Client: How does a binder cover a greasy patch while also satisfying the polar groups around it? That is the problem at this site on a Caenorhabditis glucuronosyltransferase, where leucines and phenylalanines lie alongside histidines, a serine and basic side chains.

The target sequence, possibly a single domain: MTAFLTHGGLGSTNEAAFLGKPTIMVPIFADQSRNSNMLGRHGMSIVLHKRDLGDSPKLRNAFREILHNKNYKLNAEKVAEMVKNQPLKPKELVVKYVEFVGK

The starting 92-residue minibinder: SKDEKAQLIIGIISQLVIFYKKGLMSAKVLKEQIDFLIEEALKDNRKNARKFLKRFRKRAKKAIKKRAKEEGVDLDIEEIIEEFFDFESVLN

Predicted starting complex, target first:
């Protein structure tokens, strides 16, 4: 529900996309990186590297950006509108749908 | 909105604690981020800081417990709150 910072697992990525929630994504595993970058390309997410979890200035900058730049929320809402027009039937399809339509 | 911003900040903090418990973030970095995020939330609540922080801590405690359950992470919530949510340090 309030996944504004996440590792980019399939569940939280689907939730963010479906609900139109801007996010900061910190992928830990390779499949999370793909999910995270896809939302980043739509402009709804800031994607960090896991090594950034030790970089206080970079983390603070990401927090400022996601809290104050309204474009992330606006773009997230556009993604949610696209996703809600797609019949979704397993959760994996939400991420793949956004990838295909985000060109 | 002020409450929407606080809710976002609480959500961020709850996940940061999980990263810490999974060994992905040091206690030092976590403390630095929590202090920064509390200060961000206080910017909109300066006149009622003590009341705001009491409510904020309560909401953060609840959010951390919920996120830990969702992530399958075992933690001692009272230790987390005592170590990282220094109410008096933020006010001073």
């Amino acid at each position: 529900m309030t996944a504004f910072l996440t590792h980019g697992g399939l569940g939280s990525t689907n939730e963010a996309a479906f609900l139109g929630k801007p996010t900061i994504m910190v992928p830990i595993f390779a499949d999370q990186s793909r999910n995270s970058n896809m939302l980043g390309r739509h402009g709804m997410s800031i994607v960090l590297h896991k090594r950034d979890l030790g970089d206080s200035p970079k983390l603070r900058n990401a927090f400022r950006e996601i809290l104050h730049n309204k474009n992330y929320k606006l773009n997230a809402e556009k993604v949610a509108e696209m996703v809600k027009n797609q019949p979704l039937k397993p959760k994996e399809l939400v991420v793949k749908y956004v990838e295909f339509v985000g060109k | 909105s002020k409450d929407e911003k606080a809710q976002l900040i609480i959500g961020i903090i709850s996940q940061l604690v999980i990263f810490y418990k999974k060994g992905l973030m040091s206690a030092k970095v976590l403390k630095e981020q929590i202090d920064f995020l509390i200060e961000e939330a206080l910017k909109d609540n300066r006149k009622n800081a003590r009341k705001f922080l009491k409510r904020f801590r309560k909401r953060a405690k609840k959010a951390i417990k919920k996120r830990a359950k969702e992530e399958g992470v075992d933690l001692d919530i009272e230790e987390i709150i005592e170590e990282f949510f220094d109410f008096e340090s933020v006010l001073n």

Consultant: It divides the work. Binder L8, I9, I12, L16 and F19 in helix 1, with F36 and L37 in helix 2, cover a surface that includes target F4, L5, L53, F63 and L67. Binder E32 and Q33 hydrogen-bond to target S56, and binder E40 to target H68. Every structure here, and every gain, loss or lack of effect, is computed rather than measured. Each variant is compared with its parent, the best design so far.

Client: What does K to R at position 66 of the binder do?

Consultant: The change is predicted to be harmless, with no real gain, so the parent stays. Neither side chain makes lasting contact with the target from this spot in helix 3, and the positive charge is preserved.

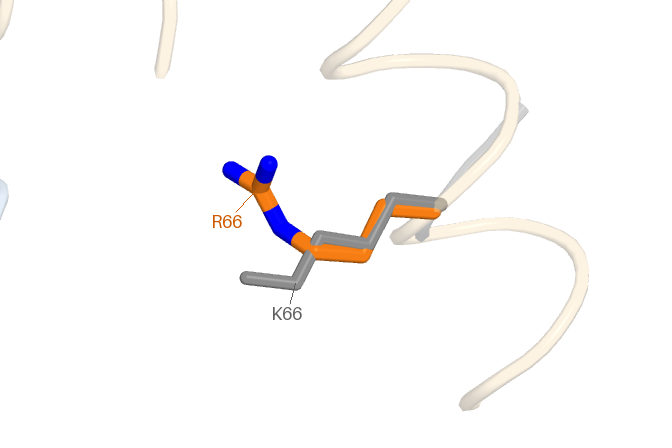
K to R at position 66, with the old side chain gray and the new orange; target residues, blue in close-ups, are too distant to appear here. The close-ups each come from a single predicted structure, whose polar contacts are dashed; the text follows the consensus of the predictions, so the two can differ.

Client: And E to Y at position 40, with R to V at position 67?

Consultant: Computed binding stays about level, and neither change is kept. In helix 2, tyrosine retains the glutamate's hydrogen bond to target H68 and also lies against target L67 and H68. In helix 3, valine trades the arginine's hydrogen bond to the target T2 backbone for simple contact, while binder E71 gains a bond to target H7. Gains and losses may cancel.

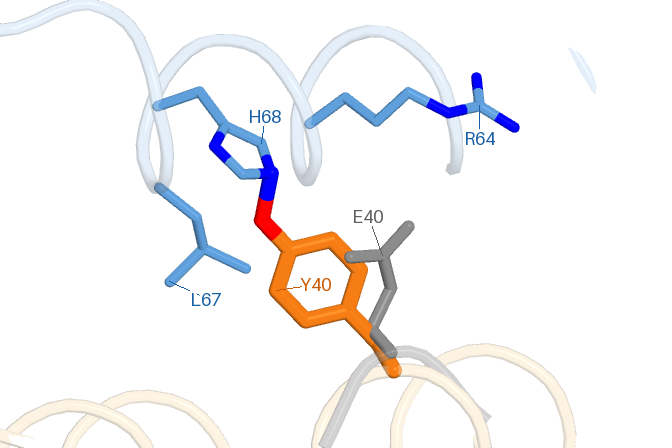
E to Y at position 40, beside target R64, L67 and H68.

Client: What about I to M at position 9, with R to L at position 67?

Consultant: The pair is predicted to be tolerated, but does not replace the parent. Methionine rests on target L67 as isoleucine did. Leucine loses the backbone bond to target T2 and only grazes target A3, again suggesting that this bond is dispensable.

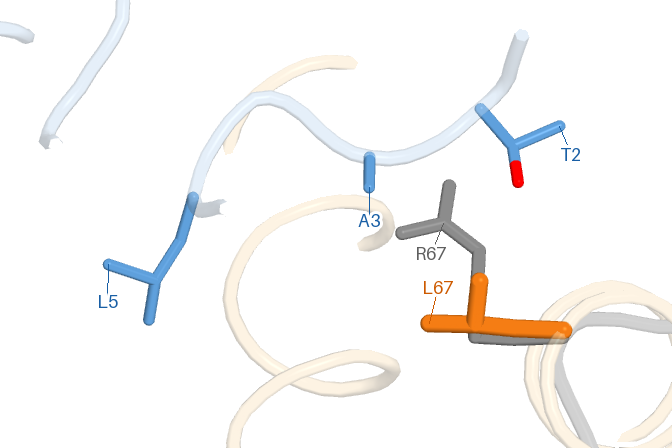
R to L at position 67, near target T2, A3 and L5.

Client: How about F to L at position 19, with L to V at position 37?

Consultant: The modelled interaction gets weaker, so both are dropped. The binder's F19 ring spans target L5, V26 and L53, whereas leucine reaches only L5. Valine at 37 still meets target F63. Binder I12 and L16 also lose target L5, and binder L24 loses target I28. Smaller side chains probably loosen the fit, though neither change alone can be blamed.

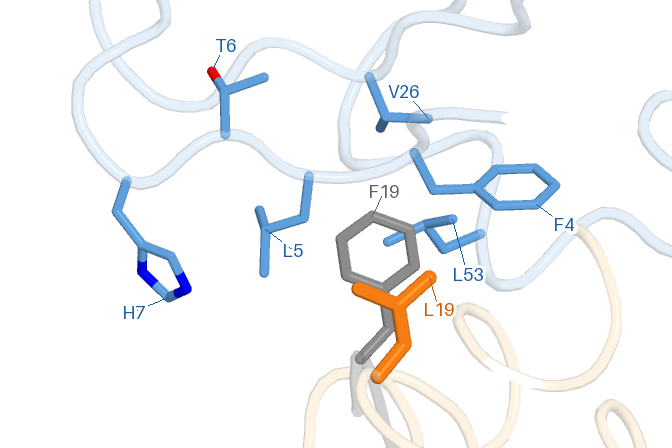
F to L at position 19, with target residues including L5, V26 and L53.

Client: What happens with S to A at position 14?

Consultant: Computed binding hardly moves, and serine stays. Neither residue engages the target steadily from this helix 1 position, so the hydroxyl seems to matter little.

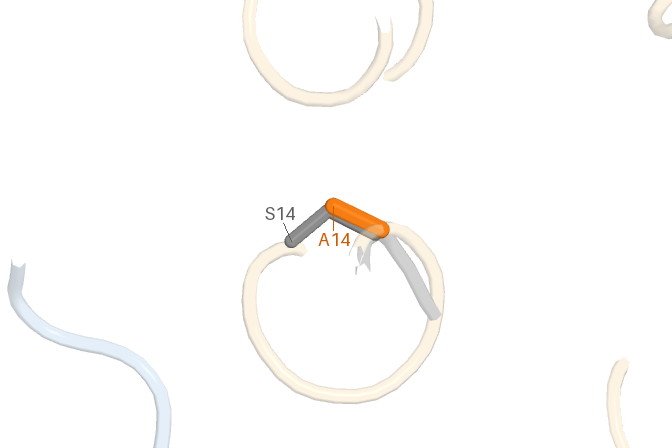
S to A at position 14, with no target residue near enough to draw.

Client: And I to V at position 18, with L to E at position 24?

Consultant: Computed binding goes up sharply, and this variant becomes the parent. Position 18 in helix 1 has no lasting target contact either way. In the loop after that helix, position 24 exchanges leucine's contact with target I28 for a hydrogen bond from glutamate to target H7. Binder F19 gains target H7 and loses V26, while binder I12 loses target L5. A carboxylate suits a histidine donor, making the new bond the likelier cause, but this variant cannot separate the changes.

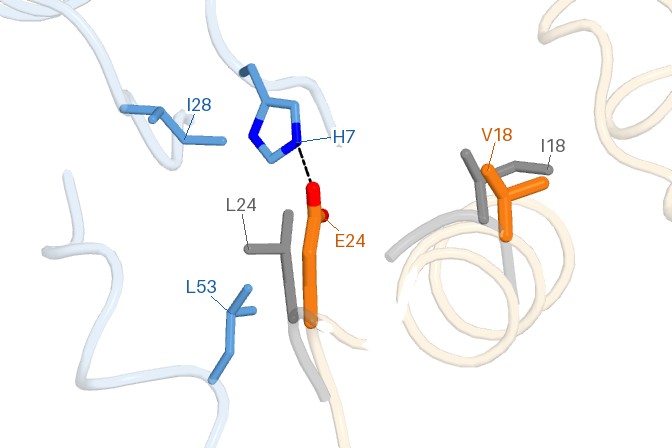
L to E at position 24 and I to V at position 18, with target H7, I28 and L53.

Client: From that parent, what of E to S at position 24, with M to W at position 25?

Consultant: Together they are predicted to be very damaging, and are discarded. Serine loses the bond to target H7 and merely brushes target L53. Tryptophan keeps methionine's contact with target L53 and adds L59. Binder V29 leaves target G54, while binder K66 reaches target M1. The lost bond, the extra bulk in the loop, or both could be responsible.

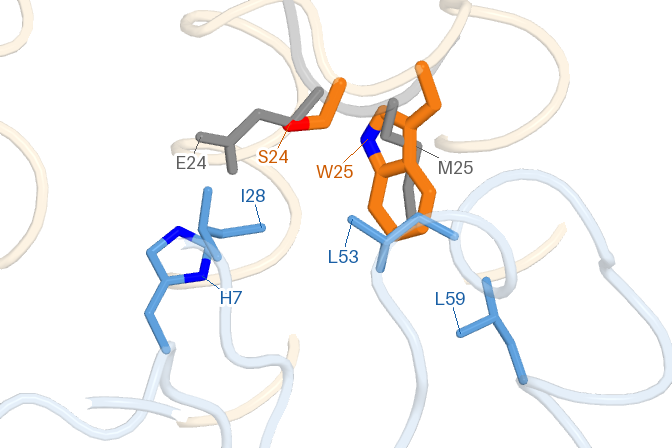
M to W at position 25 and E to S at position 24, with target H7, I28, L53 and L59.

Client: What about L to R at position 8, with E to K at position 32?

Consultant: The modelled interaction is about as strong as before, and the parent stands. Arginine keeps leucine's contacts with target F4 and L67, presumably through its hydrocarbon stem, and hydrogen-bonds to the target I66 backbone. Lysine gives up the glutamate's bond to target S56 and scarcely reaches it. These effects may offset each other, or both be small.

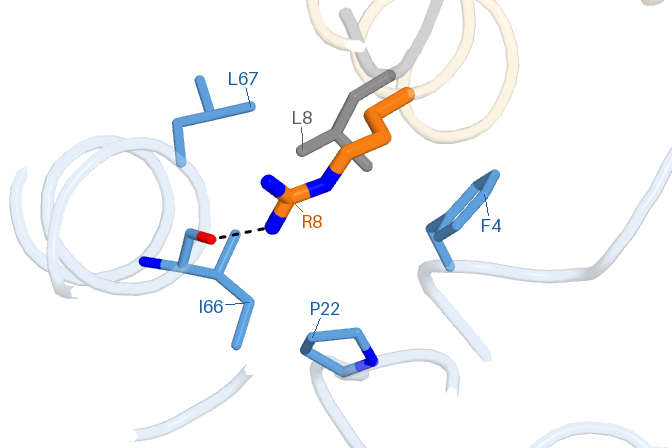
L to R at position 8, among target F4, P22, I66 and L67.

Client: How does E to D at position 24 fare?

Consultant: Computed binding goes down, so glutamate stays. Aspartate forms a salt bridge with target K50 instead of the bond to target H7, and binder R67 picks up target A3. The charge is the same but the side chain is a carbon shorter, suggesting that reach and choice of partner matter.

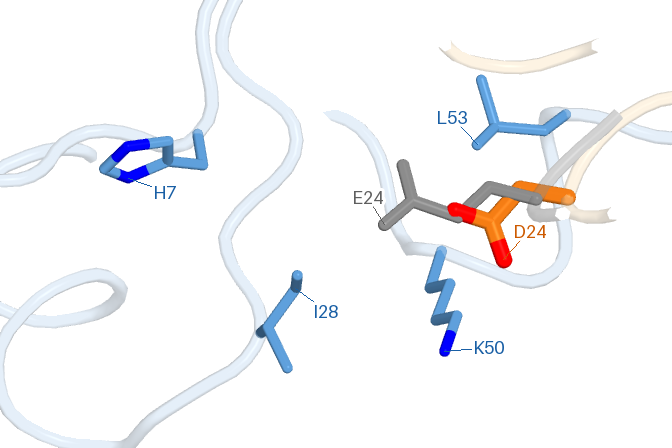
E to D at position 24, with target H7, I28, K50 and L53.

Client: And E to L at position 24, with I to L at position 38?

Consultant: This pair is predicted to be harmful and is not kept. Leucine at 24 returns to target I28, losing the H7 bond. Binder F19 shifts from target H7 back to V26, and binder I12 and Q15 regain target L5 and T6, respectively. Position 38 in helix 2 has no steady target partner before or after. Since binder V18 is still present, the decline supports glutamate as a source of the earlier gain, though an effect from position 38 is possible.

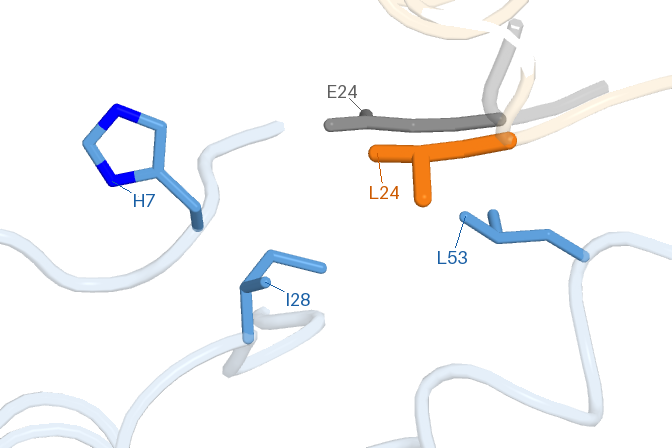
E to L at position 24, near target H7, I28 and L53.

Client: What does F to D at position 19 do?

Consultant: The modelled interaction gets much weaker, and phenylalanine is retained. Its ring lies against target L5, H7 and L53, while aspartate offers only a hydrogen bond to H7. Binder E24 loses its own bond to that histidine, and binder L16 loses target L5. The acid appears to sacrifice hydrophobic coverage while displacing an existing partner.

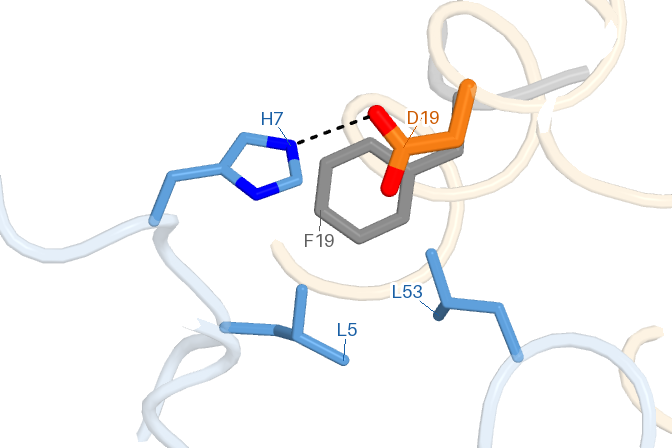
F to D at position 19, facing target L5, H7 and L53.

Client: And E to G at position 24?

Consultant: Computed binding falls steeply, so the parent stays. Glycine has no side chain to bond with target H7 and only skims target L53. This single change shows the value of glutamate in the predictions, although added loop flexibility may contribute to the loss.

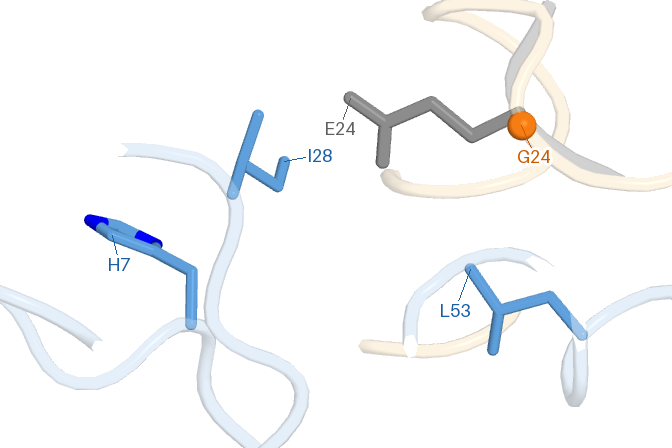
E to G at position 24, beside target H7, I28 and L53.

Client: What about Q to L at position 15, with L to I at position 37?

Consultant: The combination is predicted to be severely harmful and is rejected. In the parent, binder Q15 touches target L5 from helix 1, and binder L37 touches target F63 from helix 2. The variant cannot be placed reliably on the target, so contacts neither explain the loss nor show which change causes it.

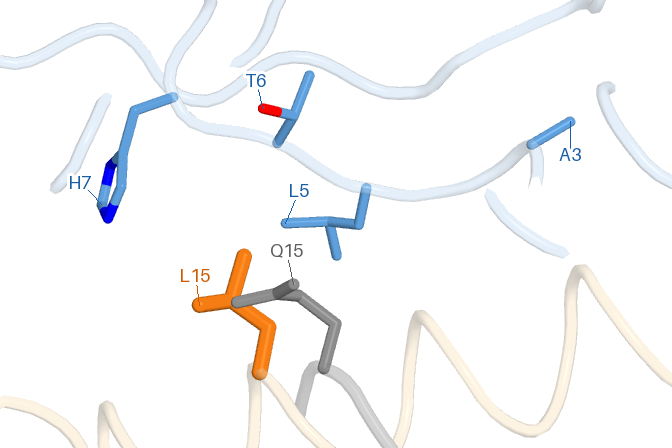
Q to L at position 15, with target A3, L5, T6 and H7.

Client: How about V to I at position 29?

Consultant: It is predicted to be tolerated, without benefit, and valine stays. Both side chains sit against target G54 from helix 2, and the extra carbon finds no new partner.

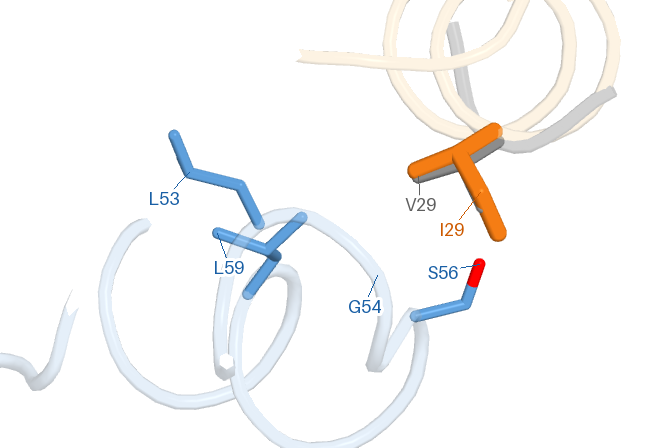
V to I at position 29, near target L53, G54, S56 and L59.

Client: And E to H at position 40, with E to H at position 70?

Consultant: Computed binding is essentially unchanged, so neither is adopted. Histidine at 40 preserves the hydrogen bond to target H68 and leans on that residue instead of target L67, so the bond apparently needs no negative charge. In helix 3, position 70 loses a faint contact with target T2, while binder R67 gains contact with target M1.

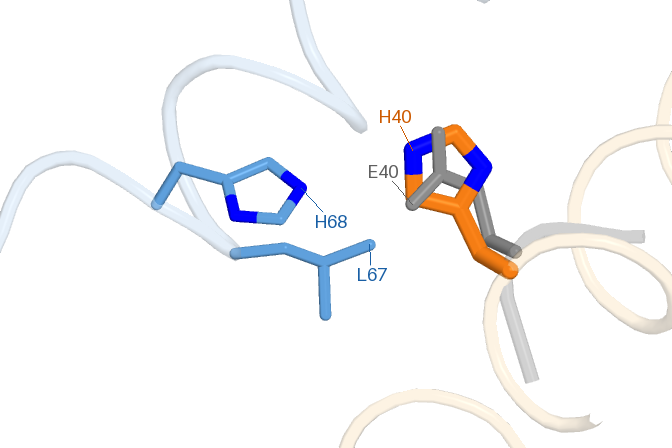
E to H at position 40, beside target L67 and H68.

Client: What happens with E to D at position 32?

Consultant: The modelled interaction holds steady, and the parent remains. Aspartate still hydrogen-bonds to target S56, although binder F36 loses target F63. Unlike at position 24, the shorter acid keeps the same partner, which may explain the tolerance.

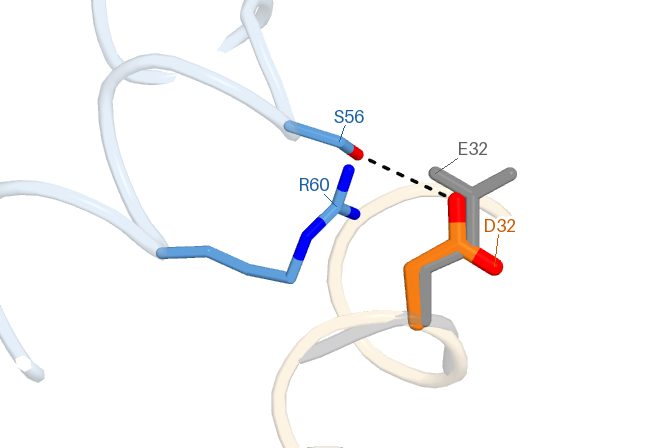
E to D at position 32, with target S56 and R60.

Client: What about L to M at position 8?

Consultant: The change is predicted to be advantageous, and this variant becomes the parent. Methionine keeps leucine's contacts with target F4 and L67 and extends to P22 and I66. Binder I12, K66 and R67 also gain target L5, M1 and A3, respectively. A flexible, unbranched, nonpolar chain probably fills this hollow better. Arginine is long too, but it is charged, and its neutral result comes with another change.

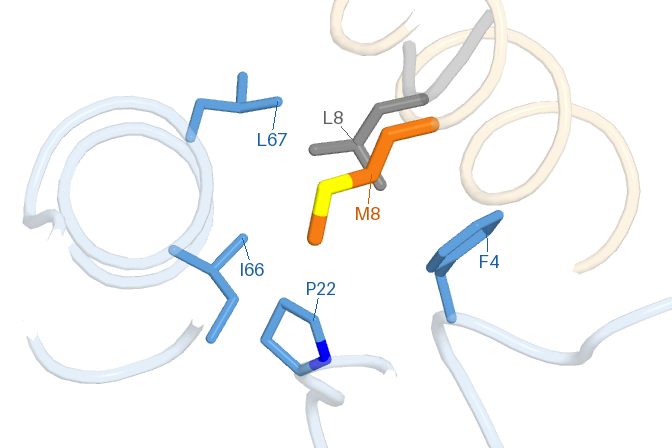
L to M at position 8, among target F4, P22, I66 and L67.

Client: And L to E at position 16?

Consultant: Computed binding goes down, and leucine stays. Glutamate still touches target L5 and F63, but placing a charge between nonpolar groups probably costs it favorable contact with water. Binder M25 also loses target L53, and binder Q33 loses its bond to target S56.

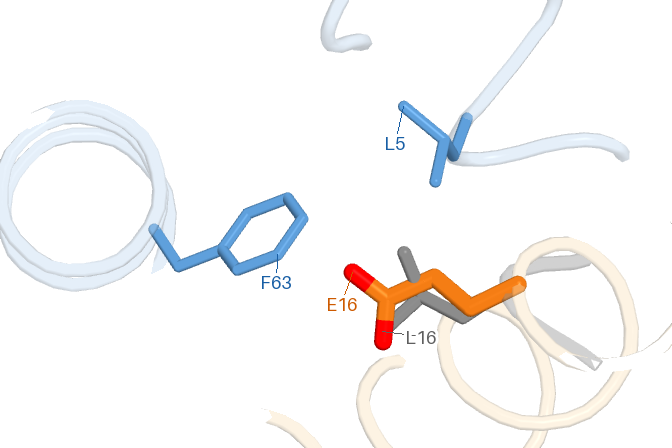
L to E at position 16, against target L5 and F63.

Client: Which design is best overall?

Consultant: The one carrying L to M at position 8, I to V at position 18 and L to E at position 24. Its computed binding is far stronger than the starting design's, and its interface is predicted with confidence.

Its sequence: SKDEKAQMIIGIISQLVVFYKKGEMSAKVLKEQIDFLIEEALKDNRKNARKFLKRFRKRAKKAIKKRAKEEGVDLDIEEIIEEFFDFESVLN

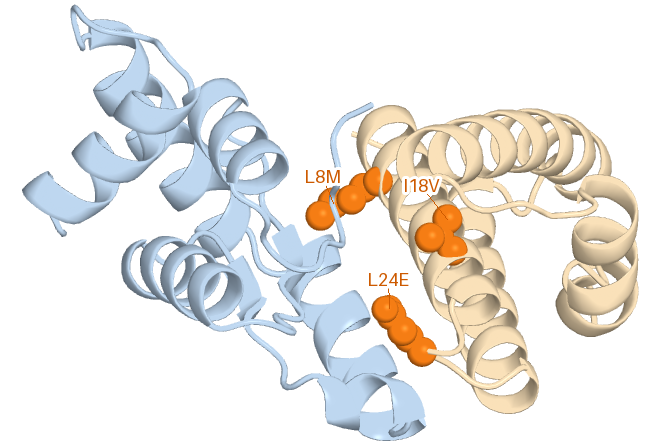
The final complex, with the target pale blue, the binder pale orange and side chains that differ from the start as orange spheres.

Client: So what does this target want from a binder?

Consultant: The predictions favor a nonpolar center with well-placed polar partners around it. That means methionine at binder position 8 for target F4, P22, I66 and L67, leucine at 16 for target L5 and F63, and phenylalanine at 19 across target L5, H7 and L53. At loop position 24 they favor glutamate, which reaches target H7 where aspartate, serine, leucine and glycine do not. Binder I12, Q33, F36 and L37 complete the cover over target F63.

There is more latitude at binder positions 9, 14, 29, 32, 40, 66, 67 and 70. The predictions argue against acids at 16 or 19 and against shortening 24. They also disfavor leucine at 19 with valine at 37, and leucine at 15 with isoleucine at 37, so even nonpolar replacements seem to need a matching shape.